# Reading a Minibinder Against a TehB-like Domain, Mutation by Mutation

## The starting design and how it sits

The target is a tellurite resistance methyltransferase TehB-like domain-containing protein from Gammaproteobacteria; the sequence may be one domain of it. The binder is a helical minibinder of 86 residues. All structures and outcomes here are computed predictions of the complex and its interface, not measurements.

Target sequence: MISSPVDKWNQRYLKSSTPNSPAQVLTENLHLLPAQGRALELACGLGGNALLLAKQGLTTEAWDLSEVAINKLQQLSLENNLSINARVVDLNQEPPVAESYDVICVSAYLERTLCSAISNALKPGGLIFYQTFTQQKTDNTGPSNPDFLLESGELFALFADLIPVAYRQESDCGDLSRGLRNQAYLIARKPV

Starting binder sequence: SEEIEAFQKELLETMREKGANRENFVAVAKKYGFSDEDAQAMFEEFAEEAIERYGNQMERELQKSEPASEDAIKALEEFLEEVFGD

Here is the predicted structure of the unmutated complex.
């Protein structure tokens, strides 16, 4: 029965319809989210973070370069009765609008030249939740090219105009089967 | 199966030589019996997983017509193992 690539794909495809998991920067820190307001997820993929933000009561925008990802996220939003405005956006062409968001979430994305625009897009008192890959790895997951890997502590420098709220990078310390490995995250607040 | 193994091998070889872009992926998939619609959907799932695991560099990698990077090949191997393994 399952002897061809088409048959194998069809069997799997009919059984799989799961959004990606939200990033730990968000799931570990839900208590920091405002009760209401505008949220933006940049480079959202299937929109796991955007779905979580909307479930917390935030009016959520989600931007990604992939039309297919955006269409799937819009469908999931309707199925879950959530308020998500998913848009196809190339961040190299269209940065977020200044002073517009109470929360900005970024995961698995690093473009150093956009960090200033991201900070500017926060309203006074707004929060950035940023998580991505680091040079300090415990296995070979994530990008190989160091241009797409954070140096240790680099998120503080990239968001130096914001006030740090929480930082996590556990590198190769302790029990490698637990914790946050291969990535770091920062939560930071724009001054009021 | 022998056909599944042949598909995986040709897909990897094609990407190593010509690039991990949509056009190359879809062409190989159609050779092995996928409709255009299903081949496009499979590429999109591959791309989404690759970008999640390797970050935004992968978006640029998947649009090139040059031999695929080691990250792109590794992403494809992981995808193929997930979908066609066992």
């Amino acid at each position: 029965m399952i002897s061809s690539p088409v048959d194998k794909w069809n069997q799997r495809y009919l059984k799989s319809s799961t959004p990606n998991s939200p990033a730990q920067v968000l799931t570990e820190n839900l208590h920091l989210l405002p009760a209401q307001g505008r949220a933006l997820e940049l480079a959202c993929g299937l929109g796991g973070n955007a779905l979580l933000l909307a479930k917390q009561g935030l009016t959520t925008e989600a931007w990604d370069l992939s039309e297919v990802a955006i269409n799937k996220l819009q469908q999931l939003s309707l199925e879950n009765n959530l308020s998500i405005n998913a848009r196809v956006v190339d961040l190299n062409q269209e940065p977020p609008v200044a002073e517009s968001y109470d929360v900005i979430c970024v995961s698995a994305y690093l473009e150093r030249t956009l960090c200033s625009a991201i900070s500017n897009a926060l309203k006074p008192g707004g929060l950035i939740f940023y998580q991505t890959f680091t040079q300090q790895k415990t296995d070979n997951t994530g990008p190989s090219n160091p241009d797409f890997l954070l140096e240790s502590g680099e998120l503080f420098a990239l968001f130096a105009d914001l006030i740090p709220v929480a930082y996590r990078q556990e590198s190769d310390c302790g029990d490698l089967s637990r914790g946050l490995r291969n990535q770091a995250y920062l939560i930071a607040r724009k001054p009021v | 199966s022998e056909e599944i193994e042949a598909f995986q091998k040709e897909l990897l070889e094609t990407m190593r030589e010509k690039g991990a872009n949509r056009e190359n992926f879809v062409a190989v998939a159609k050779k092995y019996g996928f409709s255009d619609e299903d081949a496009q959907a499979m590429f999109e799932e591959f791309a989404e997983e690759a970008i999640e695991r390797y970050g935004n560099q992968m978006e640029r990698e998947l649009q090139k017509s040059e031999p695929a990077s080691e990250d792109a090949i590794k992403a494809l191997e992981e995808f193929l193992e997930e979908v066609f393994g066992d």

How does the starting design sit? Near its start, the binder's Ile4 and Phe7 lie on the target's Pro5, and Phe34, from a loop, reaches Pro5, Val6 and Trp9. Helix 3 brings acidic residues to basic ones: Glu45 and Glu49 pair with the target's Arg12, and Glu48 with Lys72. Helix 4 places Asn56 and Gln57 by Tyr109, Leu110 and Phe148. Helix 5 adds Asp71 at Ser144, Glu82 at Arg12, and Val83 and Phe84 over the target's N-terminal segment.

Each mutant below is compared with the running best, which at first is this design.

## K74Q/E82Y

What happens when two charged residues on helix 5 become neutral? In the running best, Lys74's side chain hydrogen-bonds to the backbone of the target's Asn140, while Glu82 packs against Arg12 and forms a salt bridge with it. The mutant carries Gln74 and Tyr82.

Result: computed binding stays level, and the running best is kept. Gln74 has no steady target contact, and Tyr82 keeps only a hydrogen bond from its backbone to Arg12. Ile4 gains contacts with Ser3 and Lys8, which may offset the lost charge pairing.

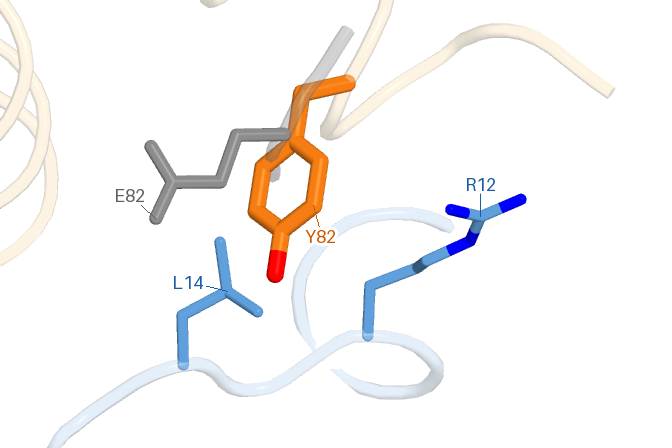
Close-up of E82Y near the target's Arg12 and Leu14, with the old side chain in gray, the new one in orange and target residues in blue. In every panel, a dashed line is a polar contact in that particular model; a bond that most other predictions lack is treated as absent in the text.

## A41M

Can a longer hydrophobic side chain on helix 3 do more with the target's Trp9? Ala41 only grazes that ring, and the mutation puts methionine there.

Result: the mutant ties with the running best in the prediction, so the design does not change. Met41 still makes only slight contact with Trp9, and Glu48 loses its salt bridge with Lys72. The extra size apparently buys no useful new contact.

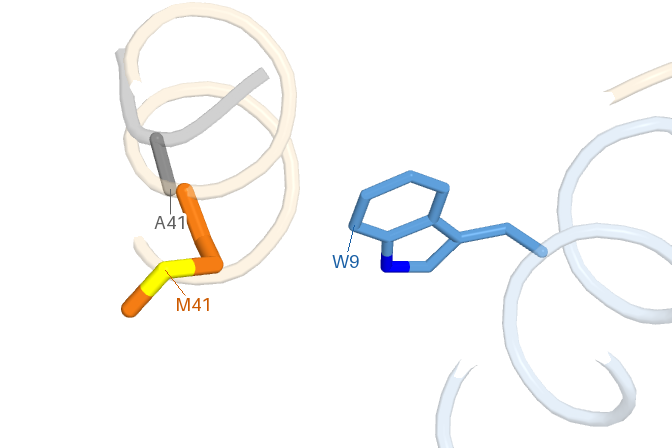
Close-up of A41M beside the target's Trp9.

## E44R/R53N

How does helix 3 respond to changes at two of its positions? Glu44 rests against the target's Val68, and Arg53 shares a backbone-to-backbone hydrogen bond with Gly142. The mutant has Arg44 and Asn53.

Result: predicted affinity falls sharply, and the running best stands. The model no longer places the binder reliably, so there are no new contacts to interpret. Reversing the charge at 44 may be part of the trouble, but the two mutations cannot be separated.

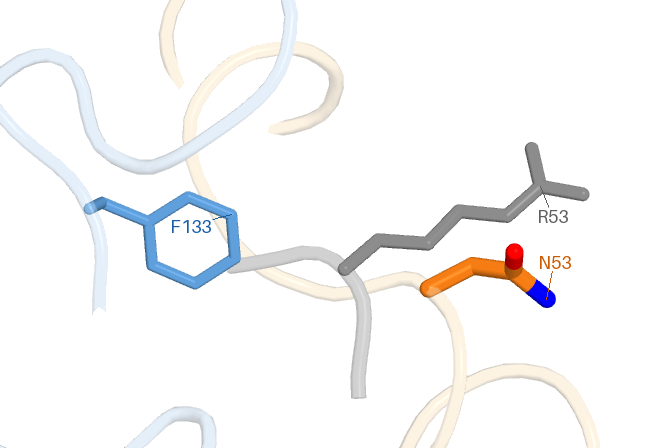
Close-up of R53N, laid onto the earlier design's pose, with the target's Phe133.

## I51V

Does a residue that does not touch the target matter? Ile51, on helix 3, has no steady target contact. The mutation to valine removes a single carbon.

Result: predicted affinity rises by a large margin, and I51V is carried forward. Val51 still has no steady target contact. Elsewhere, Glu49 gains a salt bridge with Lys15, Glu45 packs on Lys15 rather than Trp9, Arg60 reaches Asn92, and Glu82 loses its salt bridge with Arg12. The smaller side chain may let the binder settle differently, but the contacts do not really explain so large a gain.

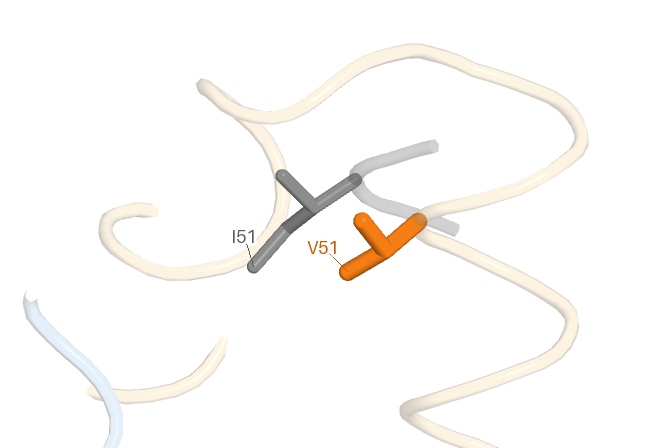
Close-up of I51V, where no target residue is close enough to be drawn.

## F7M

Is any large hydrophobic side chain enough at position 7? Phe7, on helix 1, packs against the target's Pro5. The mutation swaps its aromatic ring for methionine's flexible chain.

Result: the mutant comes out behind, so Phe7 stays. Met7 still packs on Pro5, but Ser1 loses its packing on Ser3, and Glu3 its contact with Ser4. A likely reason is that a flexible chain makes a poorer partner for proline than a flat, rigid ring does.

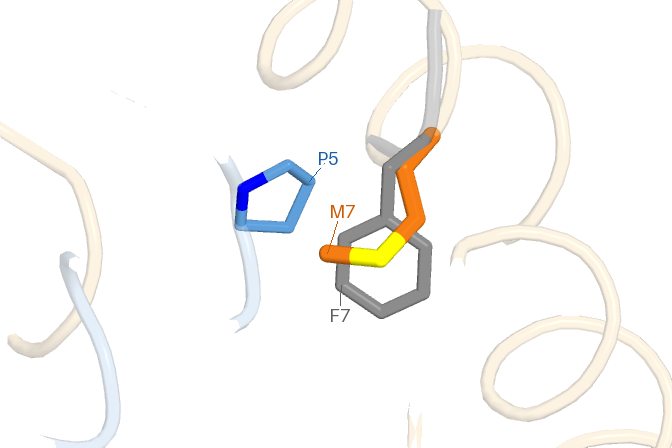
Close-up of F7M at the target's Pro5.

## I4V/Q57N

What if two interface side chains are each shortened by one carbon? Ile4, on helix 1, packs on the target's Ser4, Pro5 and Lys8. Gln57, on helix 4, packs on Tyr109 and Phe148, and its side chain hydrogen-bonds to the backbone of Leu110.

Result: predicted binding is stronger, and both mutations join the running best. Val4 keeps Pro5 and Lys8 but gives up Ser4, while Asn57 keeps every contact Gln57 had. Asn56 gains a hydrogen bond to Ser107's backbone, and Lys8 gains a salt bridge with Asp86 and a hydrogen bond from Phe84's backbone. Asparagine keeps the amide on a shorter, less flexible chain, which may help, though the gain belongs to the pair.

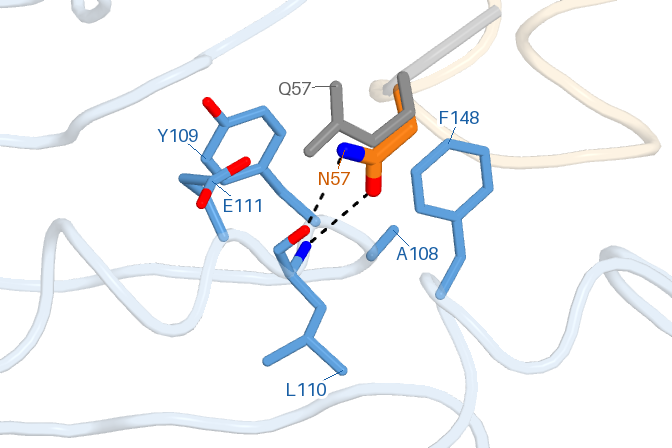
Close-up of Q57N among the target's Ala108, Tyr109, Leu110, Glu111 and Phe148.

## Y54Q/G55M

How much change does the turn between helices 3 and 4 accept? Tyr54, ending helix 3, brushes the target's Gly142 and Pro143. Gly55, in the loop, lies lightly against Ala108 and Phe133. The mutant has Gln54 and Met55.

Result: computed binding goes down steeply, and the running best is unchanged. The binder has no trustworthy placement in this model, so its contacts cannot be read. Replacing glycine with bulky methionine probably crowds the turn, although the loss of Tyr54's ring may also count.

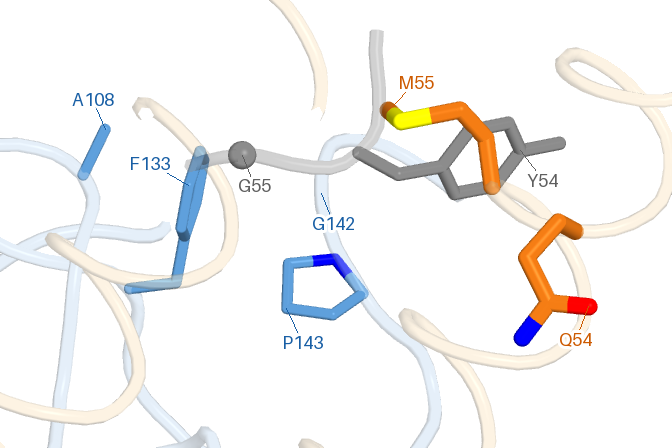
Close-up of Y54Q and G55M, laid onto the earlier design's pose, with the target's Ala108, Phe133, Gly142 and Pro143.

## N56S/N57D

Do the two neighbouring asparagines on helix 4 need their amides? Asn56 packs on the target's Tyr109, and its side chain hydrogen-bonds to the backbones of Ala43 and Ser107. Asn57 packs on Tyr109 and Phe148 and hydrogen-bonds to Leu110's backbone. The mutant has Ser56 and Asp57.

Result: the mutant falls far behind in the prediction, and both asparagines remain. Ser56 still bonds to Ala43's backbone but exchanges Ser107's for Ala108's. Asp57 retains only Phe148. The likely cost is that Asp57 puts a negative charge where a neutral amide had bonded, though Ser56 may contribute.

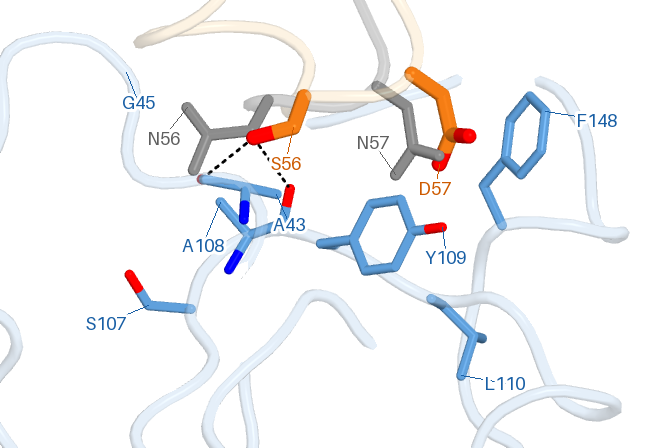
Close-up of N56S and N57D among the target's Ala43, Gly45, Ser107, Ala108, Tyr109, Leu110 and Phe148.

## E45R/E48W

Are the acidic residues in the middle of helix 3 essential? Glu45 forms a salt bridge with the target's Arg12. Glu48 pairs with Lys72, hydrogen-bonds to Ser17 and packs on Leu46. The mutant has Arg45 and Trp48.

Result: there is no real change in predicted affinity, and the glutamates stay. Arg45 packs on Trp9 and hydrogen-bonds to Arg12's backbone, while Trp48 keeps only Leu46. New packing and hydrogen bonds plausibly make up for the lost salt bridges.

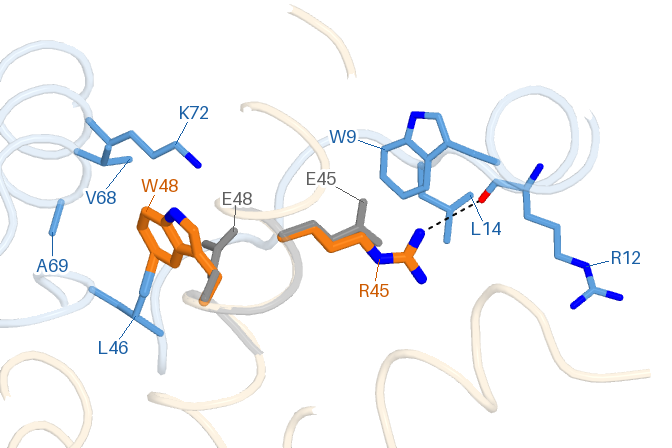
Close-up of E45R and E48W among the target's Trp9, Arg12, Leu14, Leu46, Val68, Ala69 and Lys72.

## E49F/E59P

What do two more glutamates contribute? Glu49, on helix 3, has a salt bridge with the target's Lys15. Glu59, on helix 4, packs on Ser66 but sits near Asp64, a like charge. The mutant has Phe49 and Pro59.

Result: the prediction puts the mutant level with the running best, which is retained. Phe49 finds no steady target contact, and Pro59 packs on Leu65. Relief from the like charge at Asp64 may balance the lost salt bridge.

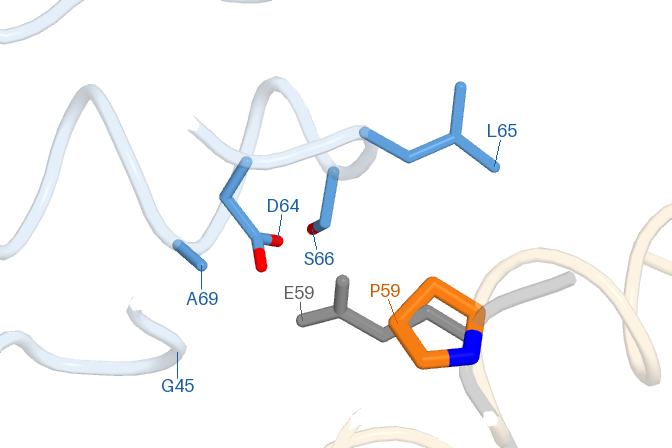
Close-up of E59P among the target's Gly45, Asp64, Leu65, Ser66 and Ala69.

## F34L/R60E

Can the loop lose its ring while helix 4 reverses a charge? Phe34 packs on the target's Pro5, Val6 and Trp9. Arg60 forms a salt bridge with Asp90 and packs on Leu65 and Asn92. The mutant has Leu34 and Glu60.

Result: predicted binding is weaker, and the running best holds. Leu34 touches the same three residues. Glu60 keeps Leu65 and hydrogen-bonds to Asn92, but its salt bridge is gone. A negative charge near Asp90 is a plausible cause, with a share for Leu34 not excluded.

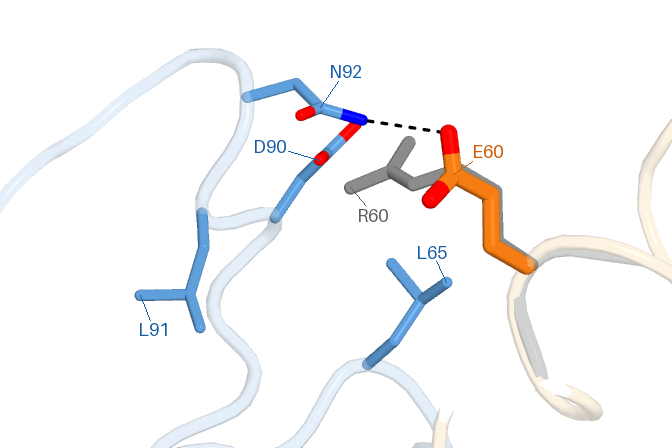
Close-up of R60E among the target's Leu65, Asp90, Leu91 and Asn92.

## A47E

Can a longer, charged side chain recruit a new contact from helix 3? Ala47 has no steady target contact, and the mutation replaces it with glutamate.

Result: computed binding is essentially unchanged, so alanine stays. Glu47 just grazes Ser66, a contact probably too slight to matter.

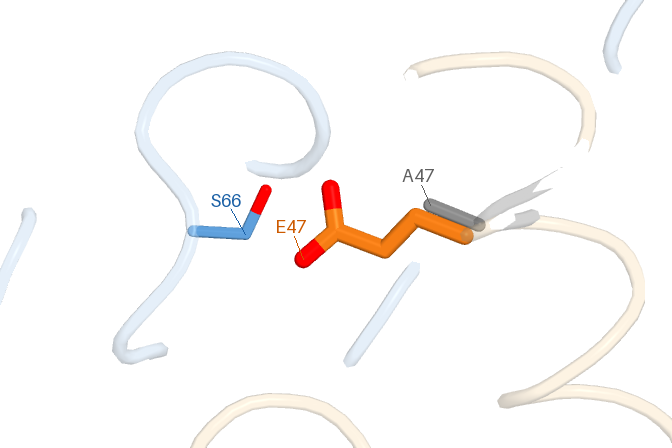
Close-up of A47E near the target's Ser66.

## E59P

What does proline do at position 59 by itself? Glu59 still packs on the target's Ser66 with Asp64's like charge nearby.

Result: the mutant neither gains nor loses noticeably in the prediction, and the running best continues. Pro59 packs on Leu65, and Glu61 picks up Phe148. Removing a like charge may help a little, but any benefit is too small to show.

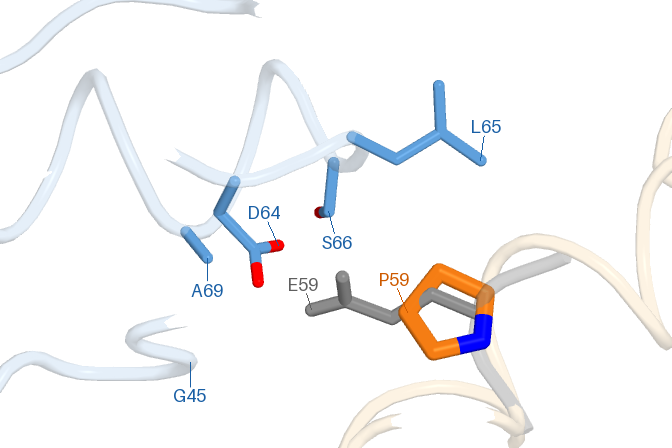
Close-up of E59P alone among the target's Gly45, Asp64, Leu65, Ser66 and Ala69.

## A41E/Y54W

Can helix 3 take an acid at 41 and a larger ring at 54? Ala41 grazes the target's Trp9, and Tyr54 brushes Gly142 and Pro143. The mutant has Glu41 and Trp54.

Result: predicted affinity holds steady, and the running best is not replaced. Glu41 packs on Trp9 and forms a salt bridge with Arg12; Trp54 also brushes Phe133. Phe84's backbone loses its hydrogen bond to Lys8, which may offset the new contacts.

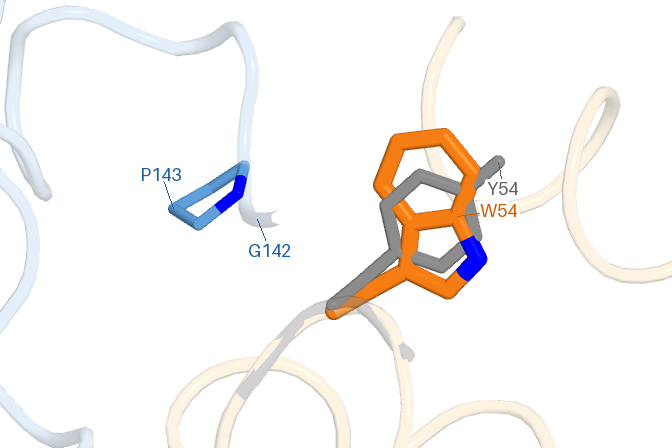
Close-up of Y54W near the target's Gly142 and Pro143.

## E49F

How much does Glu49's salt bridge with the target's Lys15 matter when only that residue changes? The mutation puts phenylalanine in its place.

Result: the two designs are about equal in the prediction, and Glu49 is kept. Phe49 has no steady target contact, and the salt bridges from Glu45 to Arg12 and from Asp86 to Lys8 disappear too. These surface charge pairs may each add little.

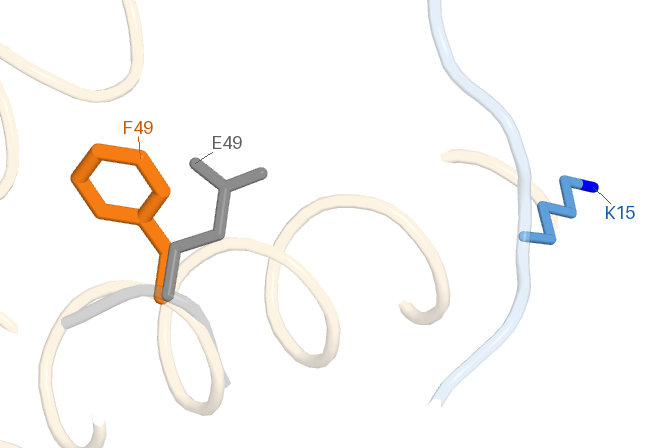
Close-up of E49F near the target's Lys15.

## E3K

Does the charge at position 3 matter? Glu3, on helix 1, packs on the target's Pro5, and the mutation reverses its charge with lysine.

Result: predicted binding shows no clear shift, and Glu3 stays. Lys3 merely brushes Pro5. As proline carries no charge, the reversal probably has little to act on.

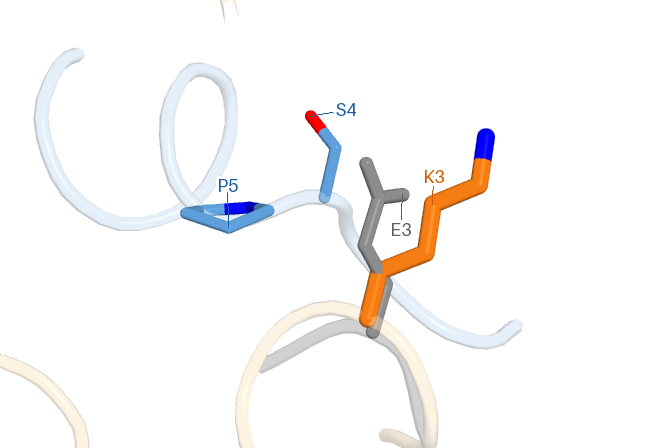
Close-up of E3K near the target's Ser4 and Pro5.

## The final design

Which design leads at the end? It is the starting sequence with I4V/I51V/Q57N, and its predicted affinity is far above the start's.

Final binder sequence: SEEVEAFQKELLETMREKGANRENFVAVAKKYGFSDEDAQAMFEEFAEEAVERYGNNMERELQKSEPASEDAIKALEEFLEEVFGD

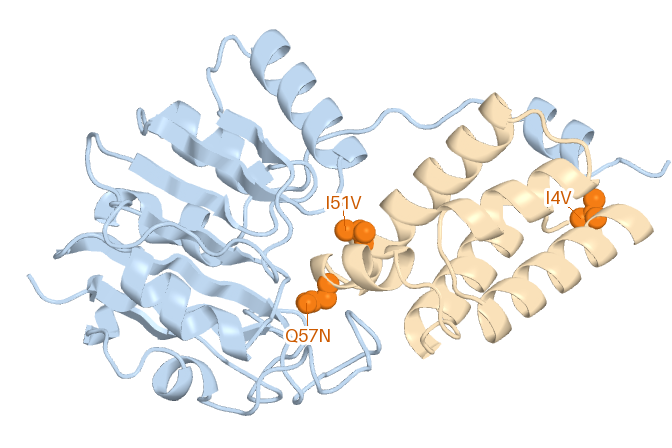
The whole final complex, with the target in pale blue, the binder in pale orange and the side chains that differ from the start as orange spheres.

## What this target wants from a binder

Which positions carry the interface, and what do they need? The predictions favor an aromatic ring at position 7 against the target's Pro5. Phe34 is worth keeping over Pro5, Val6 and Trp9, though its replacement was tried only alongside R60E. Position 4 suits a compact hydrophobic residue such as valine.

On helix 4, the predictions favor asparagine at 56 and 57, where neutral amides meet the target's backbone around Ala43 and Ser107 to Leu110. A positive residue at 60 suits Asp90.

Acidic residues at 45, 48, 49 and 86 match the target's Arg12, Lys72, Lys15 and Lys8, but the mutants at 45, 48 and 49 suggest that these pairs are supportive, not decisive.

What is best avoided? The evidence warns against the pairs E44R/R53N, Y54Q/G55M and N56S/N57D, without settling which member does the harm. Tryptophan at 54 is tolerated alongside A41E, so an aromatic residue there looks safer than glutamine. Last, I51V shows that a position away from the target can matter greatly in the prediction, even when the contacts do not say why.